# Side-chain changes in a minibinder for UPF0122 protein DCL13_05660

Target, UPF0122 protein DCL13_05660 from Bacillota (possibly a single domain): MLERFARVNLLYDFYGPLLTERQRRFMELHYQQDLSLGEIAATSGVTRQAVYDTLRRAEAALEEYEEKLGLVQRFTALRERIETAMRLVDGIPGCGEAVAELMRIGSSILGEEQAVPGKGGRIACSVVSPNGCRKRFKS

Starting binder, 76 residues: DDDDIEEIKKMIKKDEKQEAKFDKVLEKLKEVAKKRKESGKGEASEKEKKAIEEFKKFMKEEWKFFQKPKKKLKSL

Co-folded model of the target and the binder:
């Protein structure tokens, strides 16, 4: 259910500090600024293959840290519990203060991991393999 | 480095019991909501209020938990 693009960004949010400076820079250029591997290579003065290798290693490192630490999985579970609870209490009159506080805290948590909400459809397969994805930057 | 990762693992290990309790707290909230759907109207019952407050407590604690490893990771 979690899109690969959204997963990589969440992994980066937690584990980005563990990456090298070059890995962080390439990850940000590609996943946050939507640069192609060729564009990153040109601006960074390296080959496309070097960019690909750097991104591949960065993503593998992020997943390896998640395998060891599980913070993304736990955060995702927390979000799901909060969303479930918000739906459940919305129908209980007389609990407005508790609901309001849940909404405030939940909004803060959800804002940190803003993904593409509610756009189900299995649309584009632009989210492809090693070349990175052609993401929806205003597109 | 390895010592820092081990410290984060210890933080996570401490949270595992809390996370399991959180699941039970959510299940309690589901139960009171189901009862309300079947027969409920009027003001919130004491059971409903208690379940909501307990969930709120655990949500705040888990949110604070995520601050700790994130801060540690950033300090590396």
């Amino acid at each position: 259910m979690l899109e690969r693009f959204a997963r990589v960004n969440l992994l980066y949010d937690f584990y980005g500090p563990l990456l090298t400076e070059r890995q962080r820079r390439f990850m940000e250029l590609h996943y946050q600024q939507d640069l192609s591997l060729g564009e990153i290579a040109a601006t960074s003065g390296v080959t496309r293959q070097a960019v690909y290798d750097t991104l591949r290693r960065a993503e593998a490192a992020l997943e390896e840290y998640e395998e060891k630490l599980g913070l993304v999985q736990r955060f995702t579970a927390l979000r799901e519990r909060i969303e479930t609870a918000m739906r459940l209490v919305d129908g209980i009159p007389g609990c407005g203060e508790a609901v309001a506080e849940l909404m405030r805290i939940g909004s803060s948590i959800l804002g940190e991991e803003q993904a593409v909400p509610g756009k189900g459809g299995r649309i584009a397969c632009s989210v492809v393999s090693p070349n990175g994805c052609r993401k929806r930057f205003k597109s | 480095d390895d010592d820092d990762i081990e410290e984060i693992k210890k933080m996570i290990k401490k949270d595992e019991k809390q996370e399991a309790k959180f699941d039970k707290v959510l299940e309690k909230l589901k139960e009171v909501a189901k009862k309300r759907k079947e027969s409920g109207k009027g003001e919130a019952s004491e059971k409903e209020k208690k379940a909501i407050e307990e969930f709120k407590k655990f949500m705040k604690e888990e949110w604070k938990f995520f601050q700790k490893p994130k801060k540690k990771l950033k300090s590396l």

The binder's two helices lay along a mostly helical site. Target residues F14, L69, L71 and F75 marked one end, L78 and I82 the middle, and L88, V89 and L102 the approach to a loop carrying I92 and C95. Charged target residues D13, R74, R81 and E101 also met the binder. All structures and effects on binding were computed, and none was tested experimentally.

## Variant 1

In A44I+K60N+K70Y, binder A44 had touched target C95 and formed a backbone hydrogen bond with P93. Binder K60 and K70 had formed salt bridges with target E101 and D13, respectively.

The modelled interaction got weaker. I44 met target I92 instead, and Y70 retained a contact with F14. Losing the hydrogen bond and both bridges may have contributed.

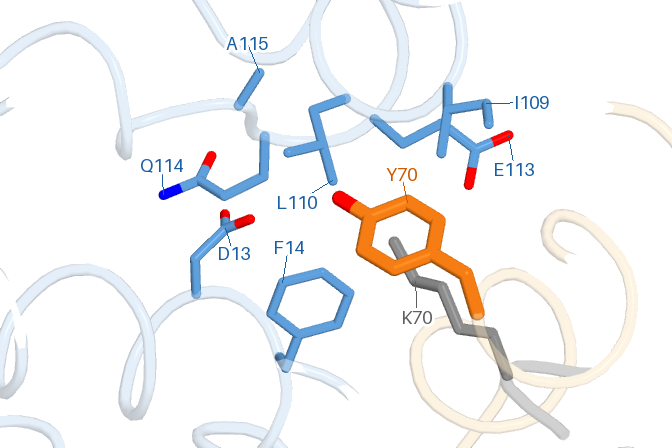
K70Y is shown with the old side chain gray, the new one orange, and target residues including D13 and F14 blue. The close-ups each come from a single predicted structure, whose polar contacts are dashed; only those that persist from model to model count as bonds in the text.

## Variant 2

M59I replaced a methionine that lay against target I82, L102 and I105. The change was computed to be unfavorable. Isoleucine reached only I82, and binder K60 lost its bridge to target E101. The shorter, branched side chain probably could not span this patch.

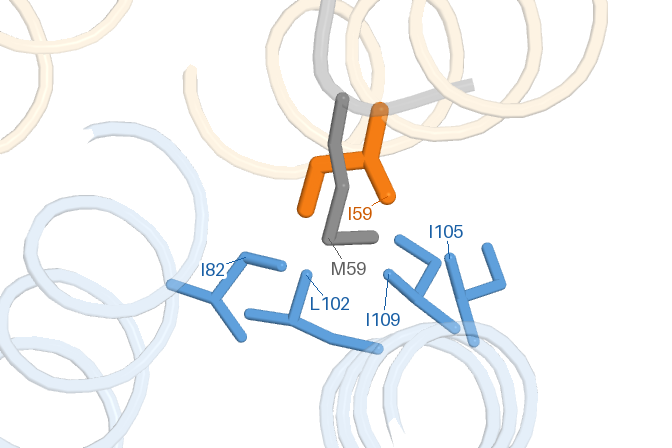
M59I is shown with target I82, L102, I105 and I109.

## Variant 3

G42P+E62Q+L73E altered a loop glycine grazing target P93, a glutamate against L78 and a leucine against L18. By the model, this variant was far less likely to bind.

The binder shifted, Q62 met target L110, and E73 found no stable partner. Replacing a hydrophobic contact with a charge was plausibly costly, although proline may also have strained the loop.

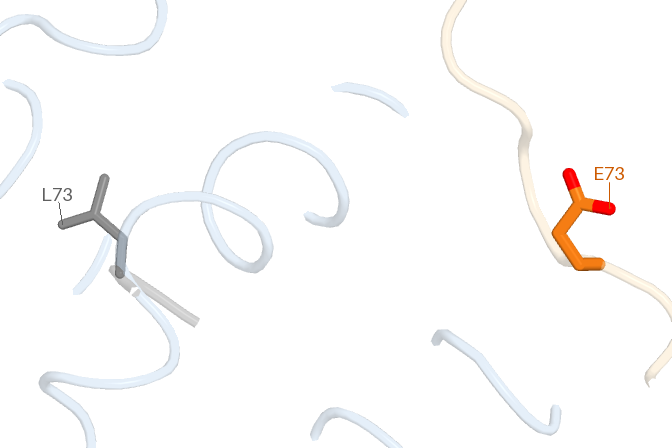
L73E is shown with the old binder superimposed on the new pose and no target residues drawn.

## Variant 4

Before I52M+E62I+K70Y, binder I52 touched target V89, C95 and A98, E62 touched target L78, and K70 met target D13 and F14. The variant was far inferior by the score.

Most of that packing survived, but the bridge to D13 disappeared, as did those from binder K56 and K60 to target E101. Lost charge pairing was a possible cause, though no single change could be blamed.

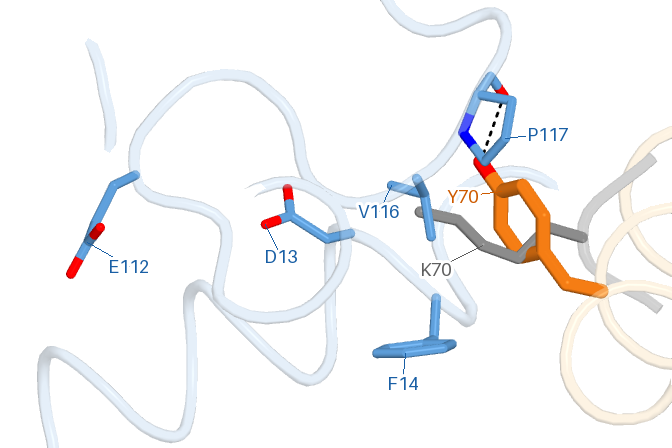
K70Y appears with target residues including D13, F14 and E112.

## Variant 5

K30R exchanged a lysine resting on target L88. The modelled interaction was essentially unchanged, and the starting binder remained the working design. Arginine kept the contact, presumably because both side chains offer a hydrocarbon stem.

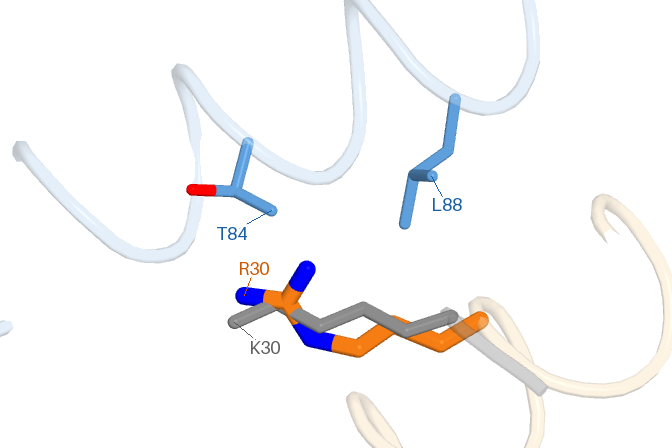
K30R is shown beside target T84 and L88.

## Variant 6

I12S+E19D+L29V shortened three side chains. I12 had touched target L69, L71 and R74, E19 had paired with target R74 and R81, and L29 had covered target A85, L88 and V89.

The variant scored about the same and was not kept. S12 and D19 only grazed the target, and V29 retained just L88. New contacts, including a bridge from binder E62 to target R74, may have compensated.

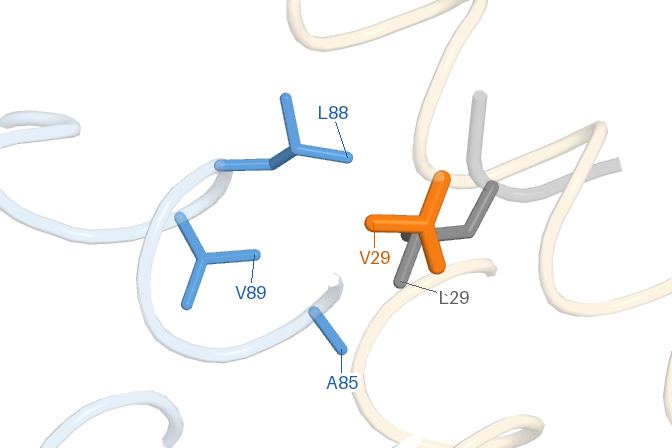
L29V is shown with target A85, L88 and V89.

## Variant 7

R36Q replaced an arginine lying against target I92. The change was computed to be neutral and was set aside. Glutamine made the same contact, suggesting that it required no positive charge.

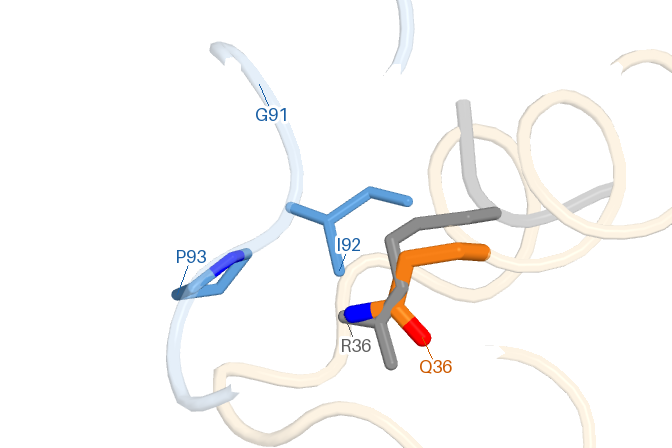
R36Q appears beside target G91, I92 and P93.

## Variant 8

A33Y enlarged an alanine that touched target L88. Binding was about as likely as before, by the model, so alanine stayed. Tyrosine still met only L88, and its ring apparently found little extra surface to cover.

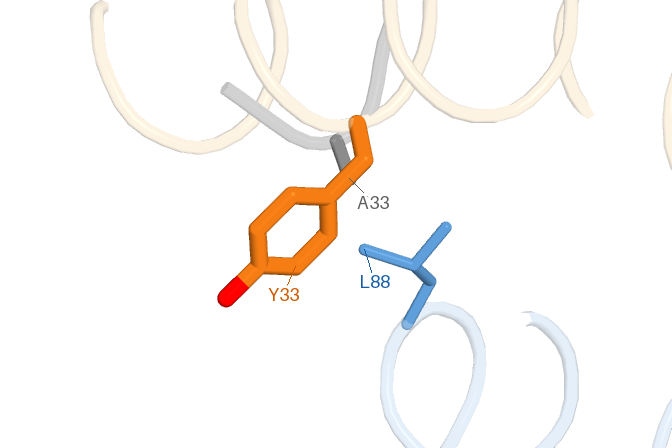
A33Y is shown with target L88.

## Variant 9

E19D+R36D+F66Y altered the glutamate paired with target R74 and R81, the arginine on I92, and a phenylalanine surrounded by F14, L71, R74, F75 and L78. The modelled interaction became much weaker.

Both aspartates scarcely reached the target. Y66 hydrogen-bonded to target E113 but left L71, R74 and L78. Since E19D had been tolerated in variant 6, the other changes or their combination seemed likelier causes.

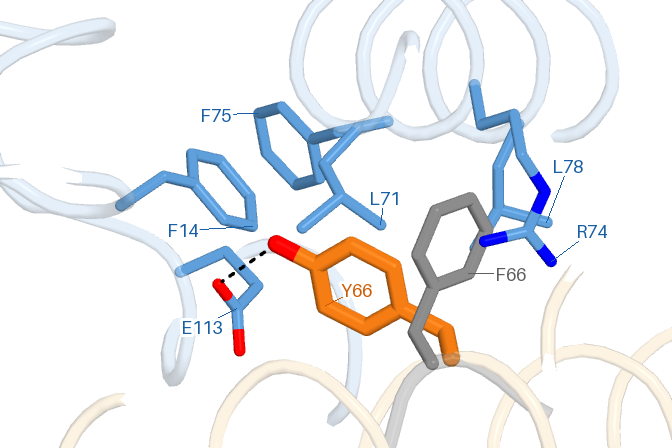
F66Y is shown among target F14, L71, R74, F75, L78 and E113.

## Variant 10

In K9L+K56I+S75A, K9 had touched target L69, while K56 had lain against target E101 and L102, forming a salt bridge with the former. S75 had no lasting contact.

The modelled interaction got stronger, and this became the working design. L9 and I56 kept the same neighbors without the bridge, and binder I52 traded target C95 for L102. Nonpolar side chains may have suited the target leucines better, and alanine favors helices, but their contributions were not separated.

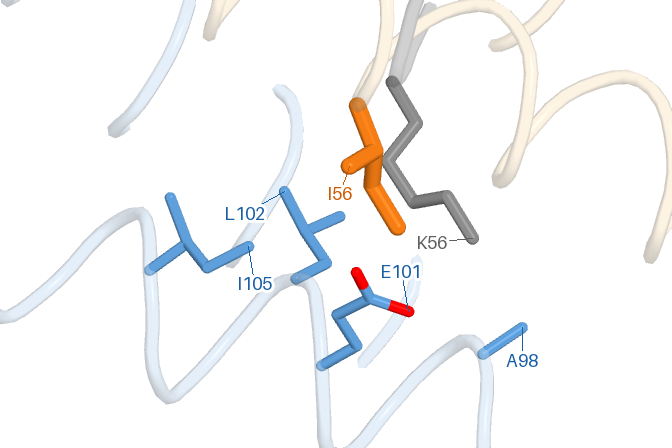
K56I is shown with target A98, E101, L102 and I105.

## Variant 11

L29K replaced the leucine covering target A85, L88 and V89. It was computed to be highly unfavorable. Lysine merely brushed L88, and binder F55 lost contact with target R81 and I82. Given the earlier tolerance of valine, charge on this nonpolar patch was the likely problem.

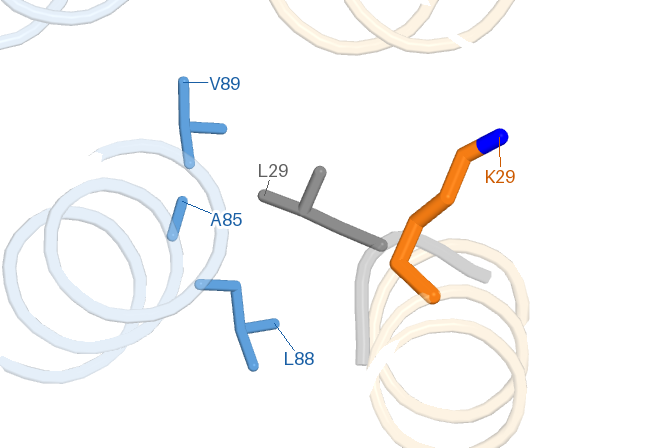
L29K appears with target A85, L88 and V89.

## Variant 12

A44V+I52R+K60E altered the alanine on target C95, the isoleucine among V89, A98 and L102, and the lysine paired with E101. By the model, binding became far less likely.

The binder could not be placed reliably, so its new contacts were unknown. Arginine in a hydrophobic patch and glutamate facing target E101 were both plausible liabilities.

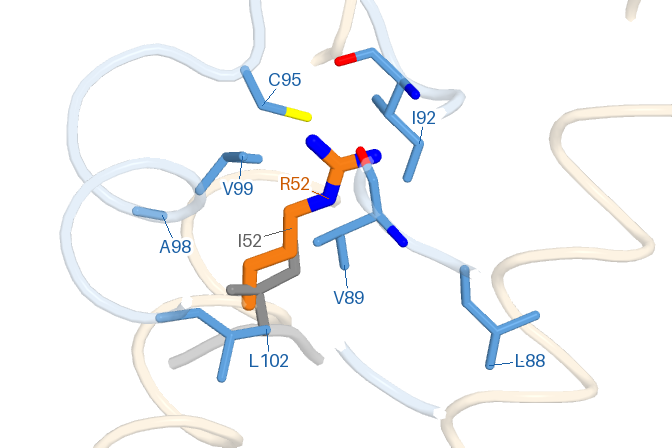
I52R is superimposed on the earlier design's pose, near target residues including V89, A98 and L102.

## Variant 13

F55E removed a ring that contacted target R81, I82, A85 and L102. The variant was inferior by the score. Glutamate formed a salt bridge with R81 but lost I82, while binder D15 and E19 lost their bridges to target R74. The new pairing apparently could not repay those losses.

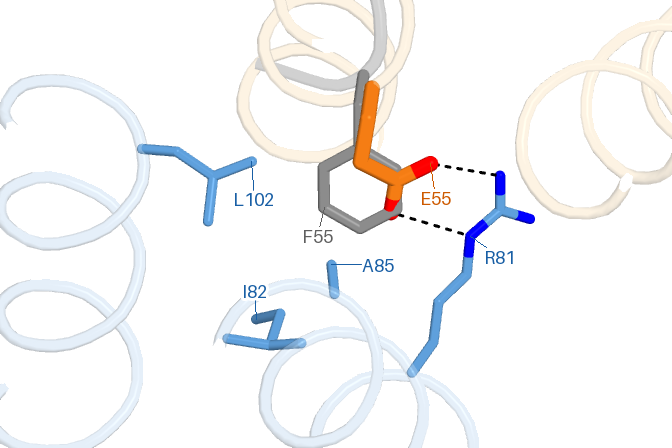
F55E is shown with target R81, I82, A85 and L102.

## Variant 14

F66Y, now alone, modified the ring touching target F14, R74, F75 and L78 in the working design. The modelled interaction weakened. Tyrosine kept only F14 and F75, suggesting that its hydroxyl fitted poorly in this largely nonpolar pocket.

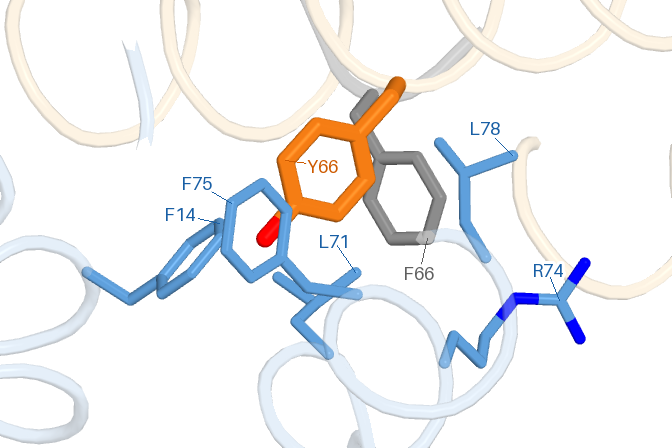
F66Y appears with target F14, L71, R74, F75 and L78.

## Variant 15

F66M replaced the same ring, with the same target neighbors. The score hardly moved, and phenylalanine was retained. Methionine held target F14, R74 and F75, while binder W63 picked up L78. The pocket seemed to need nonpolar bulk more than aromaticity.

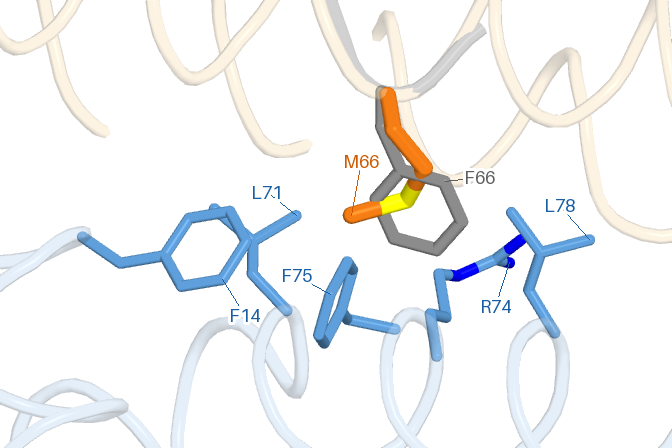
F66M is shown with target F14, L71, R74, F75 and L78.

## Variant 16

P69A replaced a proline in the binder's second helix that touched target L71. The change was computed to be favorable and joined the working design.

Alanine kept L71, which binder F65 and F66 now also touched, and binder L73 reached target F14. Binder I5 and I8 lost contacts. Removing proline probably allowed a more regular helix to settle against the target.

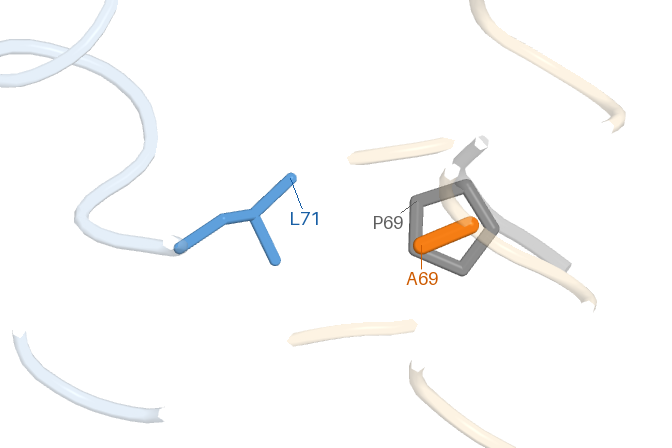
P69A is shown beside target L71.

## Variant 17

F22M exchanged a ring lying on target L78 and R81. The modelled interaction stayed about level, and the change was not carried forward. Methionine reached both residues, so a flexible hydrophobic chain apparently sufficed.

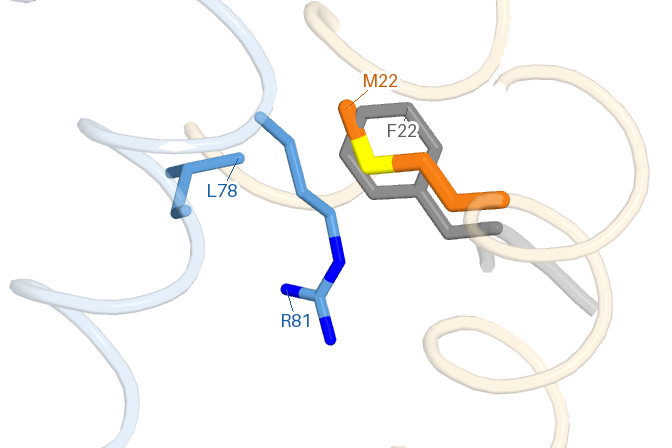
F22M appears with target L78 and R81.

## Variant 18

L9P+E16D+F65I altered a leucine on target L69, a glutamate grazing R74 and a phenylalanine on L71. This variant was less likely to bind, by the model.

P9 still touched target L69, but D16 had no stable partner and I65 left target L71. Proline may have disturbed the first helix, and the lost ring may also have mattered.

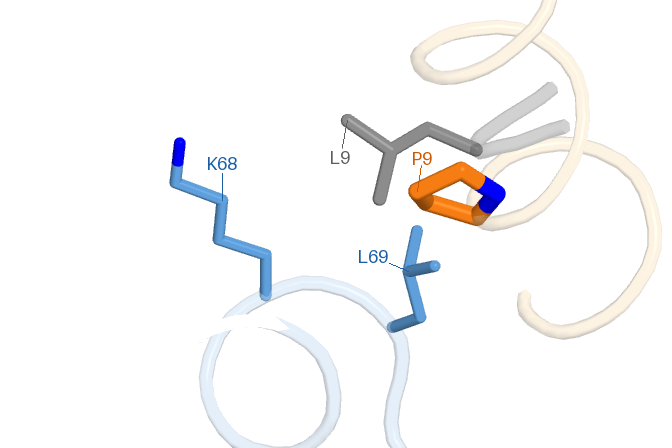
L9P is shown with target K68 and L69.

## The final design and the target's preferences

The best design carried K9L+K56I+P69A+S75A and was far superior to the start by the score, with a confidently predicted interface.

Final sequence: DDDDIEEILKMIKKDEKQEAKFDKVLEKLKEVAKKRKESGKGEASEKEKKAIEEFIKFMKEEWKFFQKAKKKLKAL

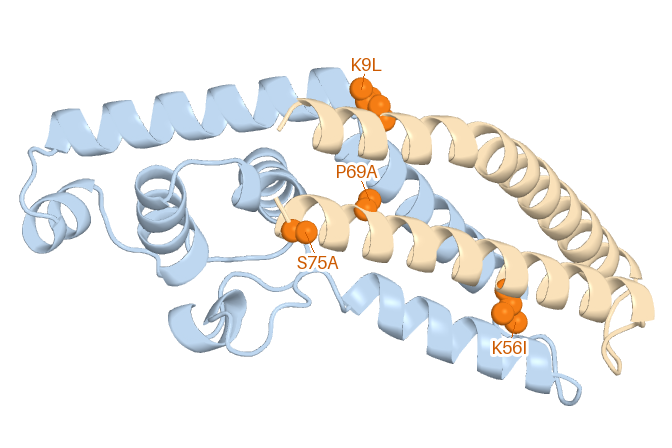
The final complex is shown with the target pale blue, the binder pale orange, and side chains differing from the start as orange spheres.

The predictions favored an extended hydrophobic binder face. It included a nonpolar residue at 29 against target L88, phenylalanine at 55 and methionine at 59 against target I82 and L102, and phenylalanine or methionine at 66 beside target F14 and F75. Alanine was preferred to proline at 69.

Support for binder L9, I52, I56, L73 and A75, and for K60 and K70 opposite target E101 and D13, came only from combined changes. Binder positions 22, 30, 33 and 36 each accepted a single substitution without predicted gain.

The predictions argued against lysine at 29, glutamate at 55, isoleucine at 59 and tyrosine at 66. More broadly, they favored keeping charges off the target's nonpolar patches and proline out of the binder's helices.